# Mutating a minibinder against a Pectobacterium aroidearum GGDEF domain-containing protein

Target sequence: MAIIDIDLFKNINDQYGHLAGDAVLKELAVLMRMSLRQEDLVARLGGEEFIILLKDISYQTAMMTIERIRKAIEQHTLEYDRQTLHFTISAGIAAYRSDLASVEDWIQLADANLYAAKRQGRNCVK

Starting binder: MSRKERARRLFRVLFAIAIQLIVYASERGGDYLSSSSARRRFSELQDFLLFRDDDDDDEEKVKELARAVEAFARAVLQ

A model of the two together, with the target as the first chain:
């Protein structure tokens, strides 16, 4: 499981307006869906947060996959209202473990790593 | 508790159920997308979860999610 958050999303809304923020959210959703397999879940949890569930892969492969998405977004240019927008993401990853009591506990593990990514300068995967 | 806050809580419960269904199907070693029905239901659930608007967190949207989760569960489990 990976939890993804758009870096400094409030600044995008403040500088370009909420419609620009909505365009960023839609573009991120499309990019992530195009970058993943049909059996992988990509979901918007709310606000600027997304969850990716990667089926049947190792933690190392999951890290590589999410890092590939992060790099693609970092290099991406979004055209909105005749302006170019750039944005980045931070992500936290937690592998499934059979000793997890709930999905909520799994989310909390990934969220802790997301928090670490943000604290360490954003635009990274932990 | 407001209607919007209740809807958000129900959304989180239904989202957790959807994840649990995926984990359950994966642990059984099956490809839960092996049938055209399961693929269709997963695609519908995926589109709903991915392209939803924050302003759509209301009772009607939660009911739509519940129906999508139920349809996916039926396709995966039986």
């Amino acid at each position: 499981m990976a939890i993804i958050d758009i870096d400094l999303f409030k600044n995008i809304n403040d500088q370009y307006g909420h419609l620009a923020g909505d365009a960023v959210l839609k573009e991120l959703a499309v990019l992530m869906r195009m970058s993943l397999r049909q059996e992988d879940l990509v979901a918007r949890l709310g606000g600027e947060e997304f969850i990716i569930l990667l089926k049947d892969i190792s933690y190392q492969t999951a890290m590589m996959t999410i890092e590939r998405i992060r790099k693609a977004i970092e290099q991406h240019t979004l055209e909105y209202d005749r302006q170019t927008l750039h944005f980045t993401i931070s992500a936290g990853i937690a592998a499934y473990r059979s000793d997890l009591a709930s999905v909520e506990d799994w989310i909390q593990l990934a969220d802790a790593n997301l928090y670490a990514a943000k604290r360490q300068g954003r635009n990274c995967v932990k | 508790m407001s209607r919007k806050e209740r809807a958000r809580r129900l959304f989180r419960v239904l989202f957790a159920i959807a994840i649990q269904l995926i984990v359950y199907a994966s642990e059984r070693g099956g490809d839960y997308l092996s049938s055209s029905s399961a693929r269709r239901r997963f695609s519908e659930l995926q589109d709903f979860l991915l392209f939803r608007d924050d302003d759509d967190d209301d009772e009607e949207k939660v009911k739509e999610l519940a129906r999508a989760v139920e349809a996916f569960a039926r396709a995966v489990l039986q």

All structures and binding outcomes here were computed, and none was measured in an experiment.

## Round 1

The binder received phenylalanine in place of Val23, tyrosine in place of Asp47 and Leu50, and leucine in place of Arg52. It ranked far worse and was dropped. No reliable complex emerged, so the cause was unclear. Binder Leu50 had nestled against target Ala29, Arg33, Val42, Ala43 and Phe50, where a ring may have been too bulky.

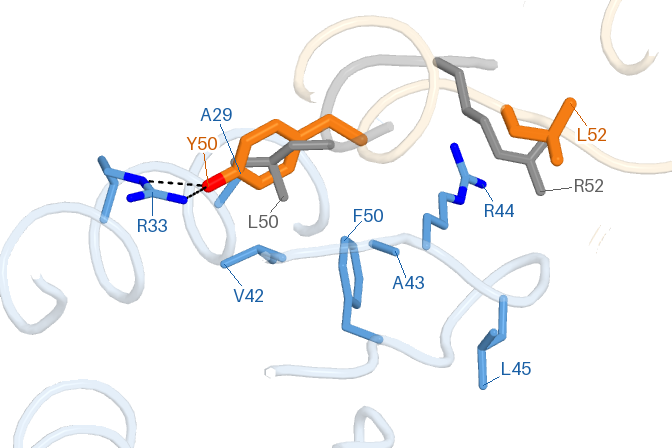
Tyrosine in place of Leu50 and leucine in place of Arg52 near target Ala29, Arg33, Arg44 and Phe50, with old side chains gray, new ones orange and target residues blue. Dashes in these pictures mark polar contacts in a single prediction; only those that persist from model to model count as bonds in the text.

## Round 2

With arginine in place of Ser26 and aspartate in place of Ser43, predicted affinity rose, and this became the parent sequence. Serine 26, on the binder's first helix, had only grazed the target. The longer arginine hydrogen-bonded to the backbone of target Glu39, Leu53 and Leu54 and lay against Lys55. Binder Asp43 made no lasting contact, so arginine was the likelier contributor.

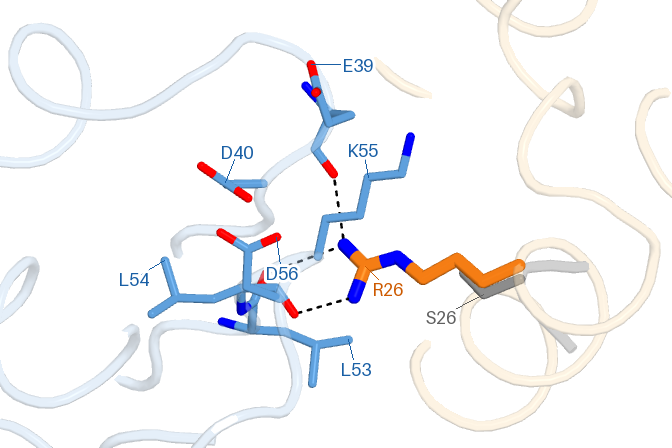
Arginine in place of Ser26, with target Glu39, Leu53, Leu54 and Lys55.

## Round 3

Alanine in place of Leu10 and serine in place of Gln46 were predicted to be harmless, but did not displace the parent. Binder position 10 stayed off the interface. Position 46, on the second helix, traded contacts with target Leu41 and Val42 for a hydrogen bond to Arg33, apparently an even exchange.

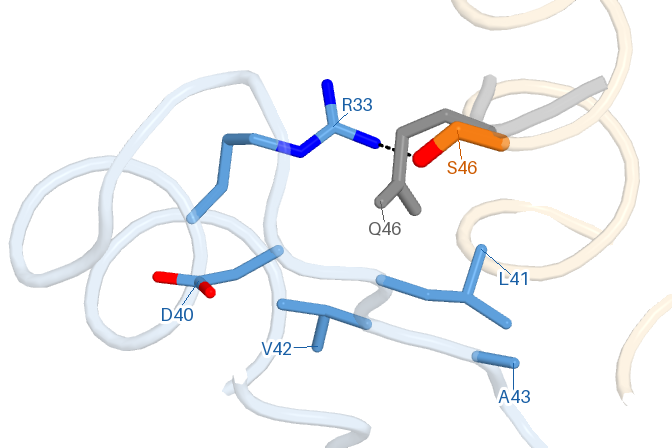
Serine in place of Gln46, with target Arg33, Leu41 and Val42.

## Round 4

Asparagine in place of Leu33, tryptophan in place of Leu50, aspartate in place of Arg52 and glutamine in place of Asp53 ranked far worse and were discarded. The binder could not be placed with confidence. As in round 1, its position 50 had grown and Arg52 had gone, leaving both under suspicion.

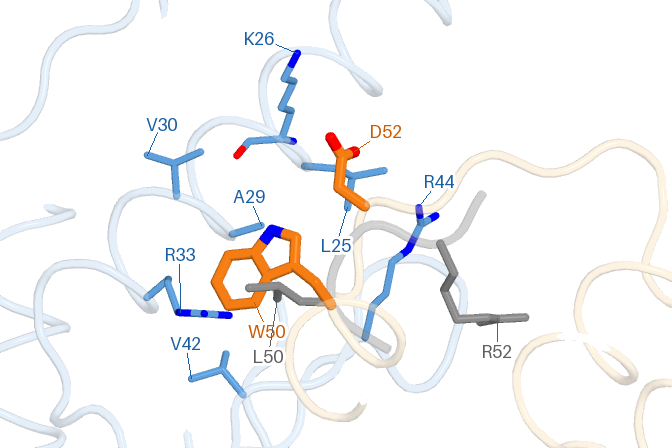
Tryptophan in place of Leu50 and aspartate in place of Arg52, laid onto the earlier pose near target Ala29, Arg33, Val42 and Arg44.

## Round 5

Tryptophan in place of Phe11 and isoleucine in place of Phe15 were expected to help, and both were kept. Unlike phenylalanine, tryptophan has a ring NH to donate, and it gained a hydrogen bond to the backbone of target Arg44. The smaller isoleucine still touched target Ala43 and Leu45 but lost Ile51. Binder Arg12 also switched its salt bridge from target Glu104 to Glu49.

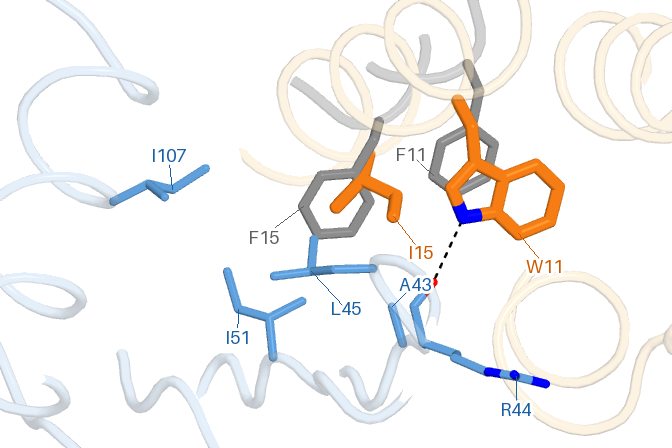
Tryptophan in place of Phe11 and isoleucine in place of Phe15, with target Ala43, Arg44, Leu45 and Ile51.

## Round 6

Valine in place of Gln20 and methionine in place of Phe51 left predicted affinity about level, so the parent stood. Valine preserved the contact with target Val103. Methionine gave up the ring's packing on target Ala29, Val30 and Arg33, suggesting that this contact was dispensable or its loss was offset.

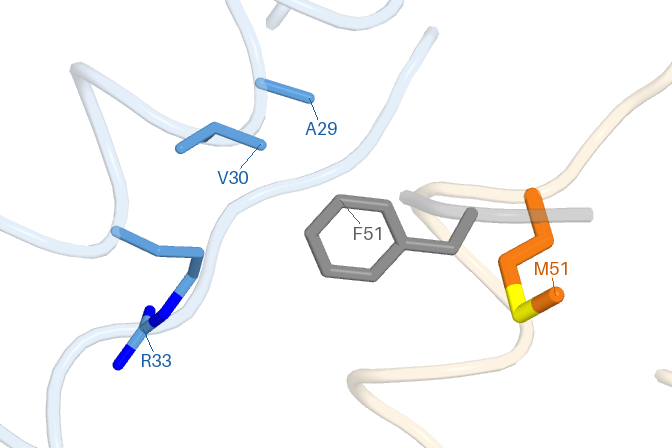
Methionine in place of Phe51, with target Ala29, Val30 and Arg33.

## Round 7

Predicted affinity fell sharply with valine in place of Arg26 and phenylalanine in place of Arg39, and neither was retained. The new side chains still touched target Lys55 and Gln38, respectively. Being nonpolar, however, they could not supply the hydrogen bonds to the target's Leu54 backbone and Gln38, which probably explained the drop.

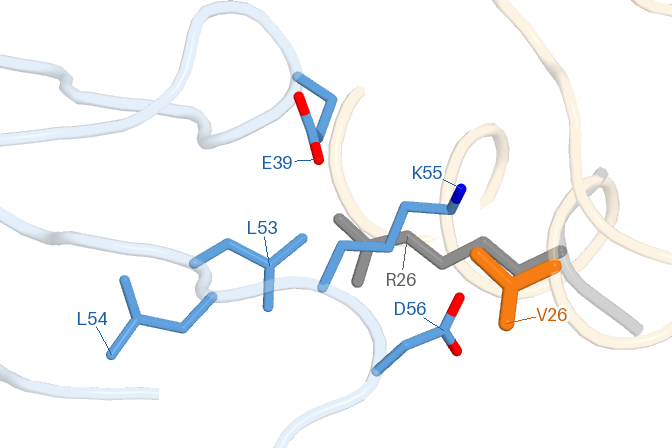
Valine in place of Arg26, with target Leu54 and Lys55.

## Round 8

Lysine in place of Arg26 and aspartate in place of Gln46 were predicted to be very harmful, and the parent stayed. They formed salt bridges with target Asp56 and Arg33, respectively, but lost hydrogen bonds to the backbone of target Leu54 and Val42. Charge pairing apparently could not substitute for those bonds.

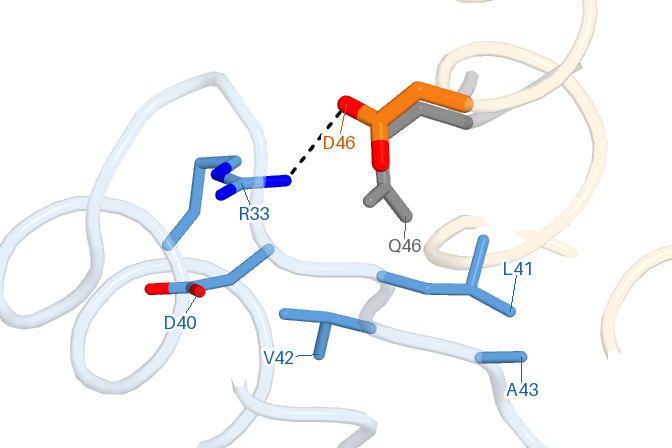
Aspartate in place of Gln46, with target Arg33 and Val42.

## Round 9

Arginine in place of Glu27 and proline in place of Ser36 ranked better and entered the parent sequence. Arginine hydrogen-bonded to target Tyr96, as glutamate had, while proline made no steady contact. Any benefit may have been indirect, since binder Val23 regained packing on target Trp106 and binder Gln46 bonded to target Arg33.

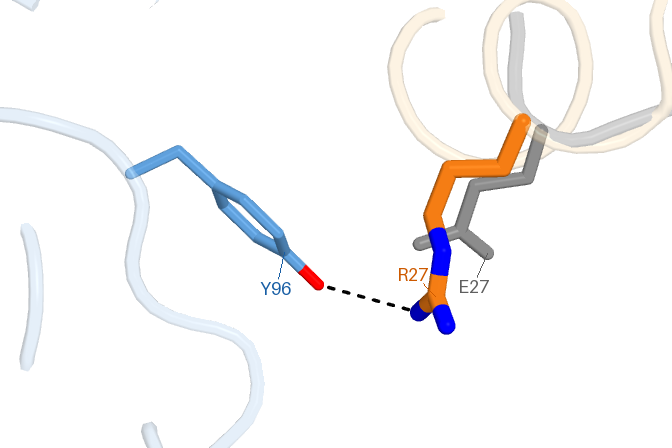
Arginine in place of Glu27, with target Tyr96.

## Round 10

Serine in place of Gln46 and arginine in place of Ala73 ranked about the same and were not adopted. Serine kept the bond to target Arg33 but let go of Leu41 and Val42. A salt bridge from binder Asp47 to target Arg33 perhaps compensated. Position 73, on the binder's third helix, stayed clear of the target.

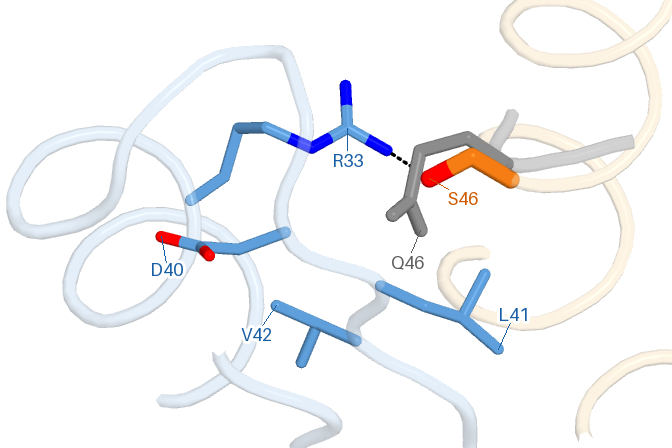
Serine in place of Gln46, with target Arg33, Leu41 and Val42.

## Round 11

Leucine in place of Ala16, together with serine in place of Gln46, was expected to hurt, leaving the parent unchanged. Alanine had sat against target Val103, whereas leucine met Glu104, and binder Ile19 and Val23 both lost target Trp106. Because Ser46 had twice been tolerated, the larger leucine was the likelier problem, perhaps by wedging the helix away.

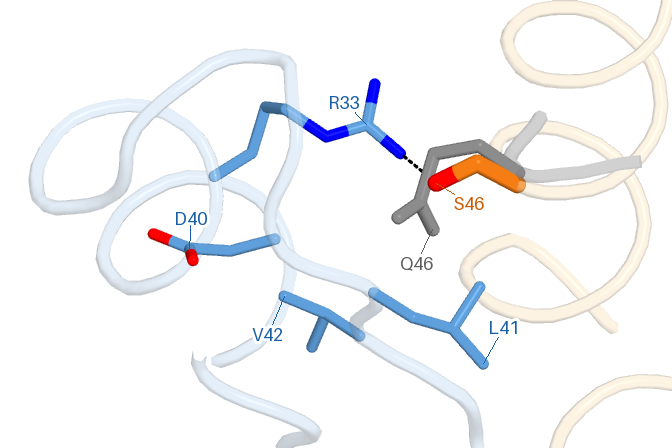
Serine in place of Gln46, with target Arg33, Asp40, Leu41 and Val42.

## Round 12

With glycine in place of Arg26 and tryptophan in place of Leu50, predicted affinity fell steeply, and the variant was set aside. Glycine lost all of arginine's contacts and generally destabilizes helices. Tryptophan reached target Met32 but no longer touched Phe50. Either mutation could have been responsible.

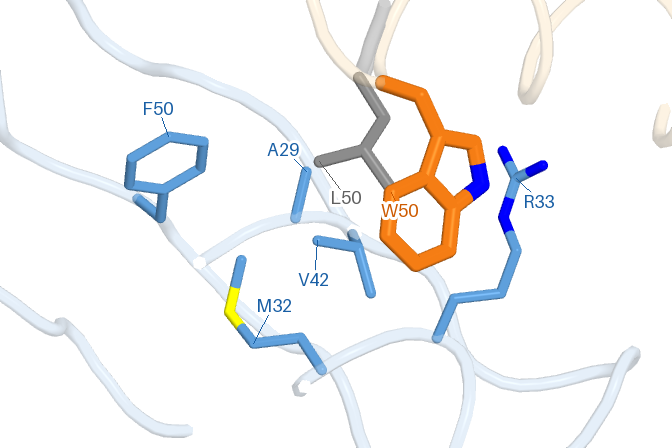
Tryptophan in place of Leu50, with target Ala29, Met32, Arg33, Val42 and Phe50.

## Round 13

Leucine in place of Ala16 and alanine in place of Leu49 ranked worse and were not carried forward. Binder Ala49 lost target Leu41 but kept its contact with Ala43 and its main-chain bond to Arg44. Binder Leu16 shifted onto target Glu104 and Ile107, and Ile19 and Val23 again parted from target Trp106, supporting the idea of crowding.

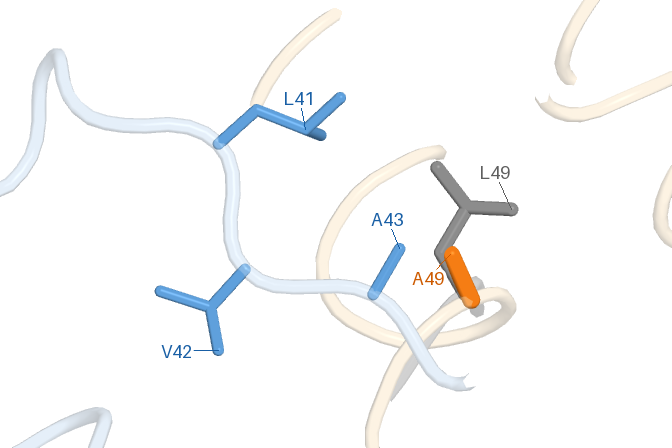
Alanine in place of Leu49, with target Leu41, Val42 and Ala43.

## Round 14

Glutamate in place of Ile17, serine in place of Gln46, and alanine in place of Leu49 and Arg52 were predicted to be helpful, giving a new parent sequence. Binder positions 17 and 52 had no stable contacts before or after. Ser46 bonded to target Arg33 through both side chain and backbone, binder Asp47 formed a salt bridge with it, and binder Leu50 regained target Ala43. Smaller residues at 46 and 49 may have let the second helix seat better, though no mutation was tested alone.

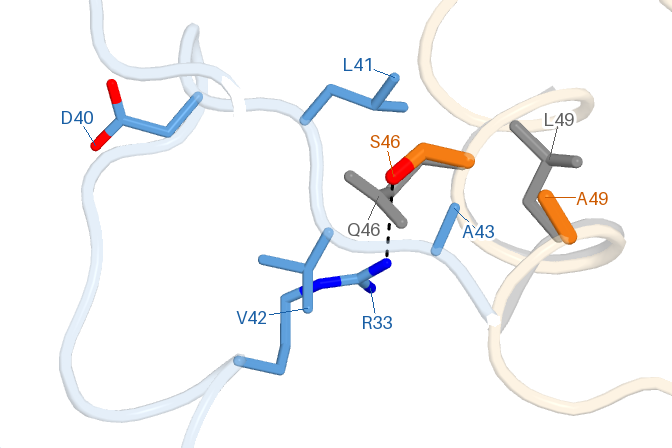
Serine in place of Gln46 and alanine in place of Leu49, with target Arg33, Leu41, Val42 and Ala43.

## Round 15

Leucine in place of Ile15 and asparagine in place of Ala49 were expected to hurt badly, and the parent was retained. The contacts did not explain this: leucine added target Ala43 while keeping Leu45, and asparagine preserved alanine's interactions. Burying a polar amide beside target Ala43 was one possible cost.

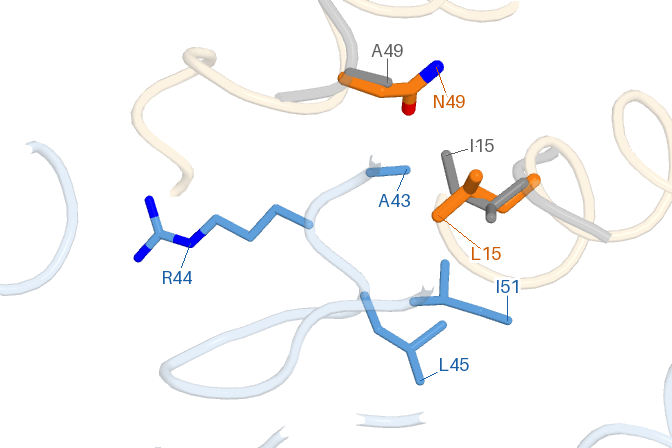
Leucine in place of Ile15 and asparagine in place of Ala49, with target Ala43, Arg44 and Leu45.

## Round 16

Phenylalanine in place of Trp11 and Tyr32, serine in place of Arg26 and leucine in place of Ala49 ranked far worse and were rejected. Binder Phe32 touched target Lys55 and binder Leu49 recovered target Leu41. That packing seemingly could not make up for the hydrogen bonds to the target backbone lost with Trp11 and Arg26.

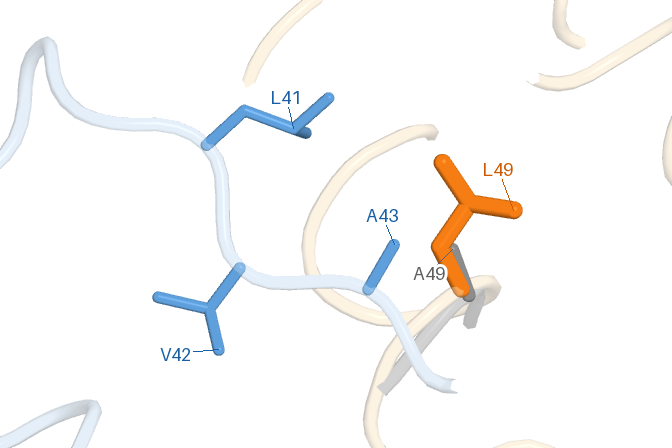
Leucine in place of Ala49, with target Leu41, Val42 and Ala43.

## What the target wanted from a binder

The best design came from round 14 and ranked far better than the start, with a confidently predicted interface.

Its sequence: MSRKERARRLWRVLIAEAIQLIVYARRRGGDYLSSPSARRRFDELSDFALFADDDDDDEEKVKELARAVEAFARAVLQ

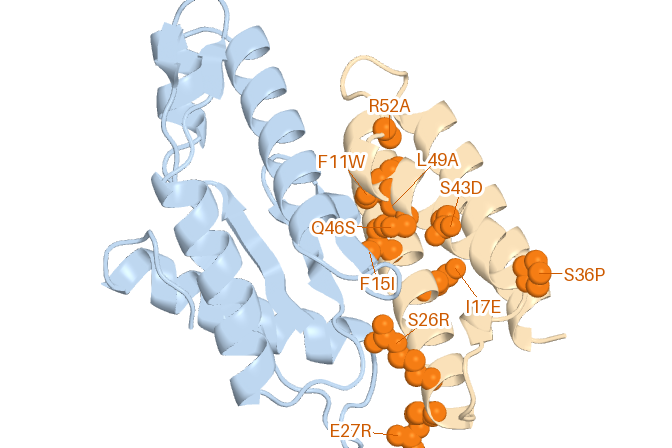
The final complex, with the target pale blue, the binder pale orange and side chains that differ from the start as orange spheres.

The predictions favored a nonpolar face on the first helix, with binder Ile15, Ala16, Ile19, Ile22 and Val23 covering target Leu41, Leu45, Ile51, Leu53, Val103 and Trp106. Around it, they favored side chains that hydrogen-bond to the target backbone: binder Trp11 to target Arg44, and binder Arg26 to target Glu39 and Leu54. Every variant that replaced Arg26 ranked far worse, although each carried other mutations.

On the second helix, the favored arrangement had binder Ser46 and Asp47 engaging target Arg33, a small Ala49 beside target Ala43, and Leu50 against target Ala29, Val42 and Phe50.

The predictions argued against bulk at binder position 16, aromatic rings at 50 and, less certainly, aspartate at 46 or the pairing of Leu15 with Asn49. They also gave no support to trading hydrogen bonds with the target backbone for extra salt bridges or packing.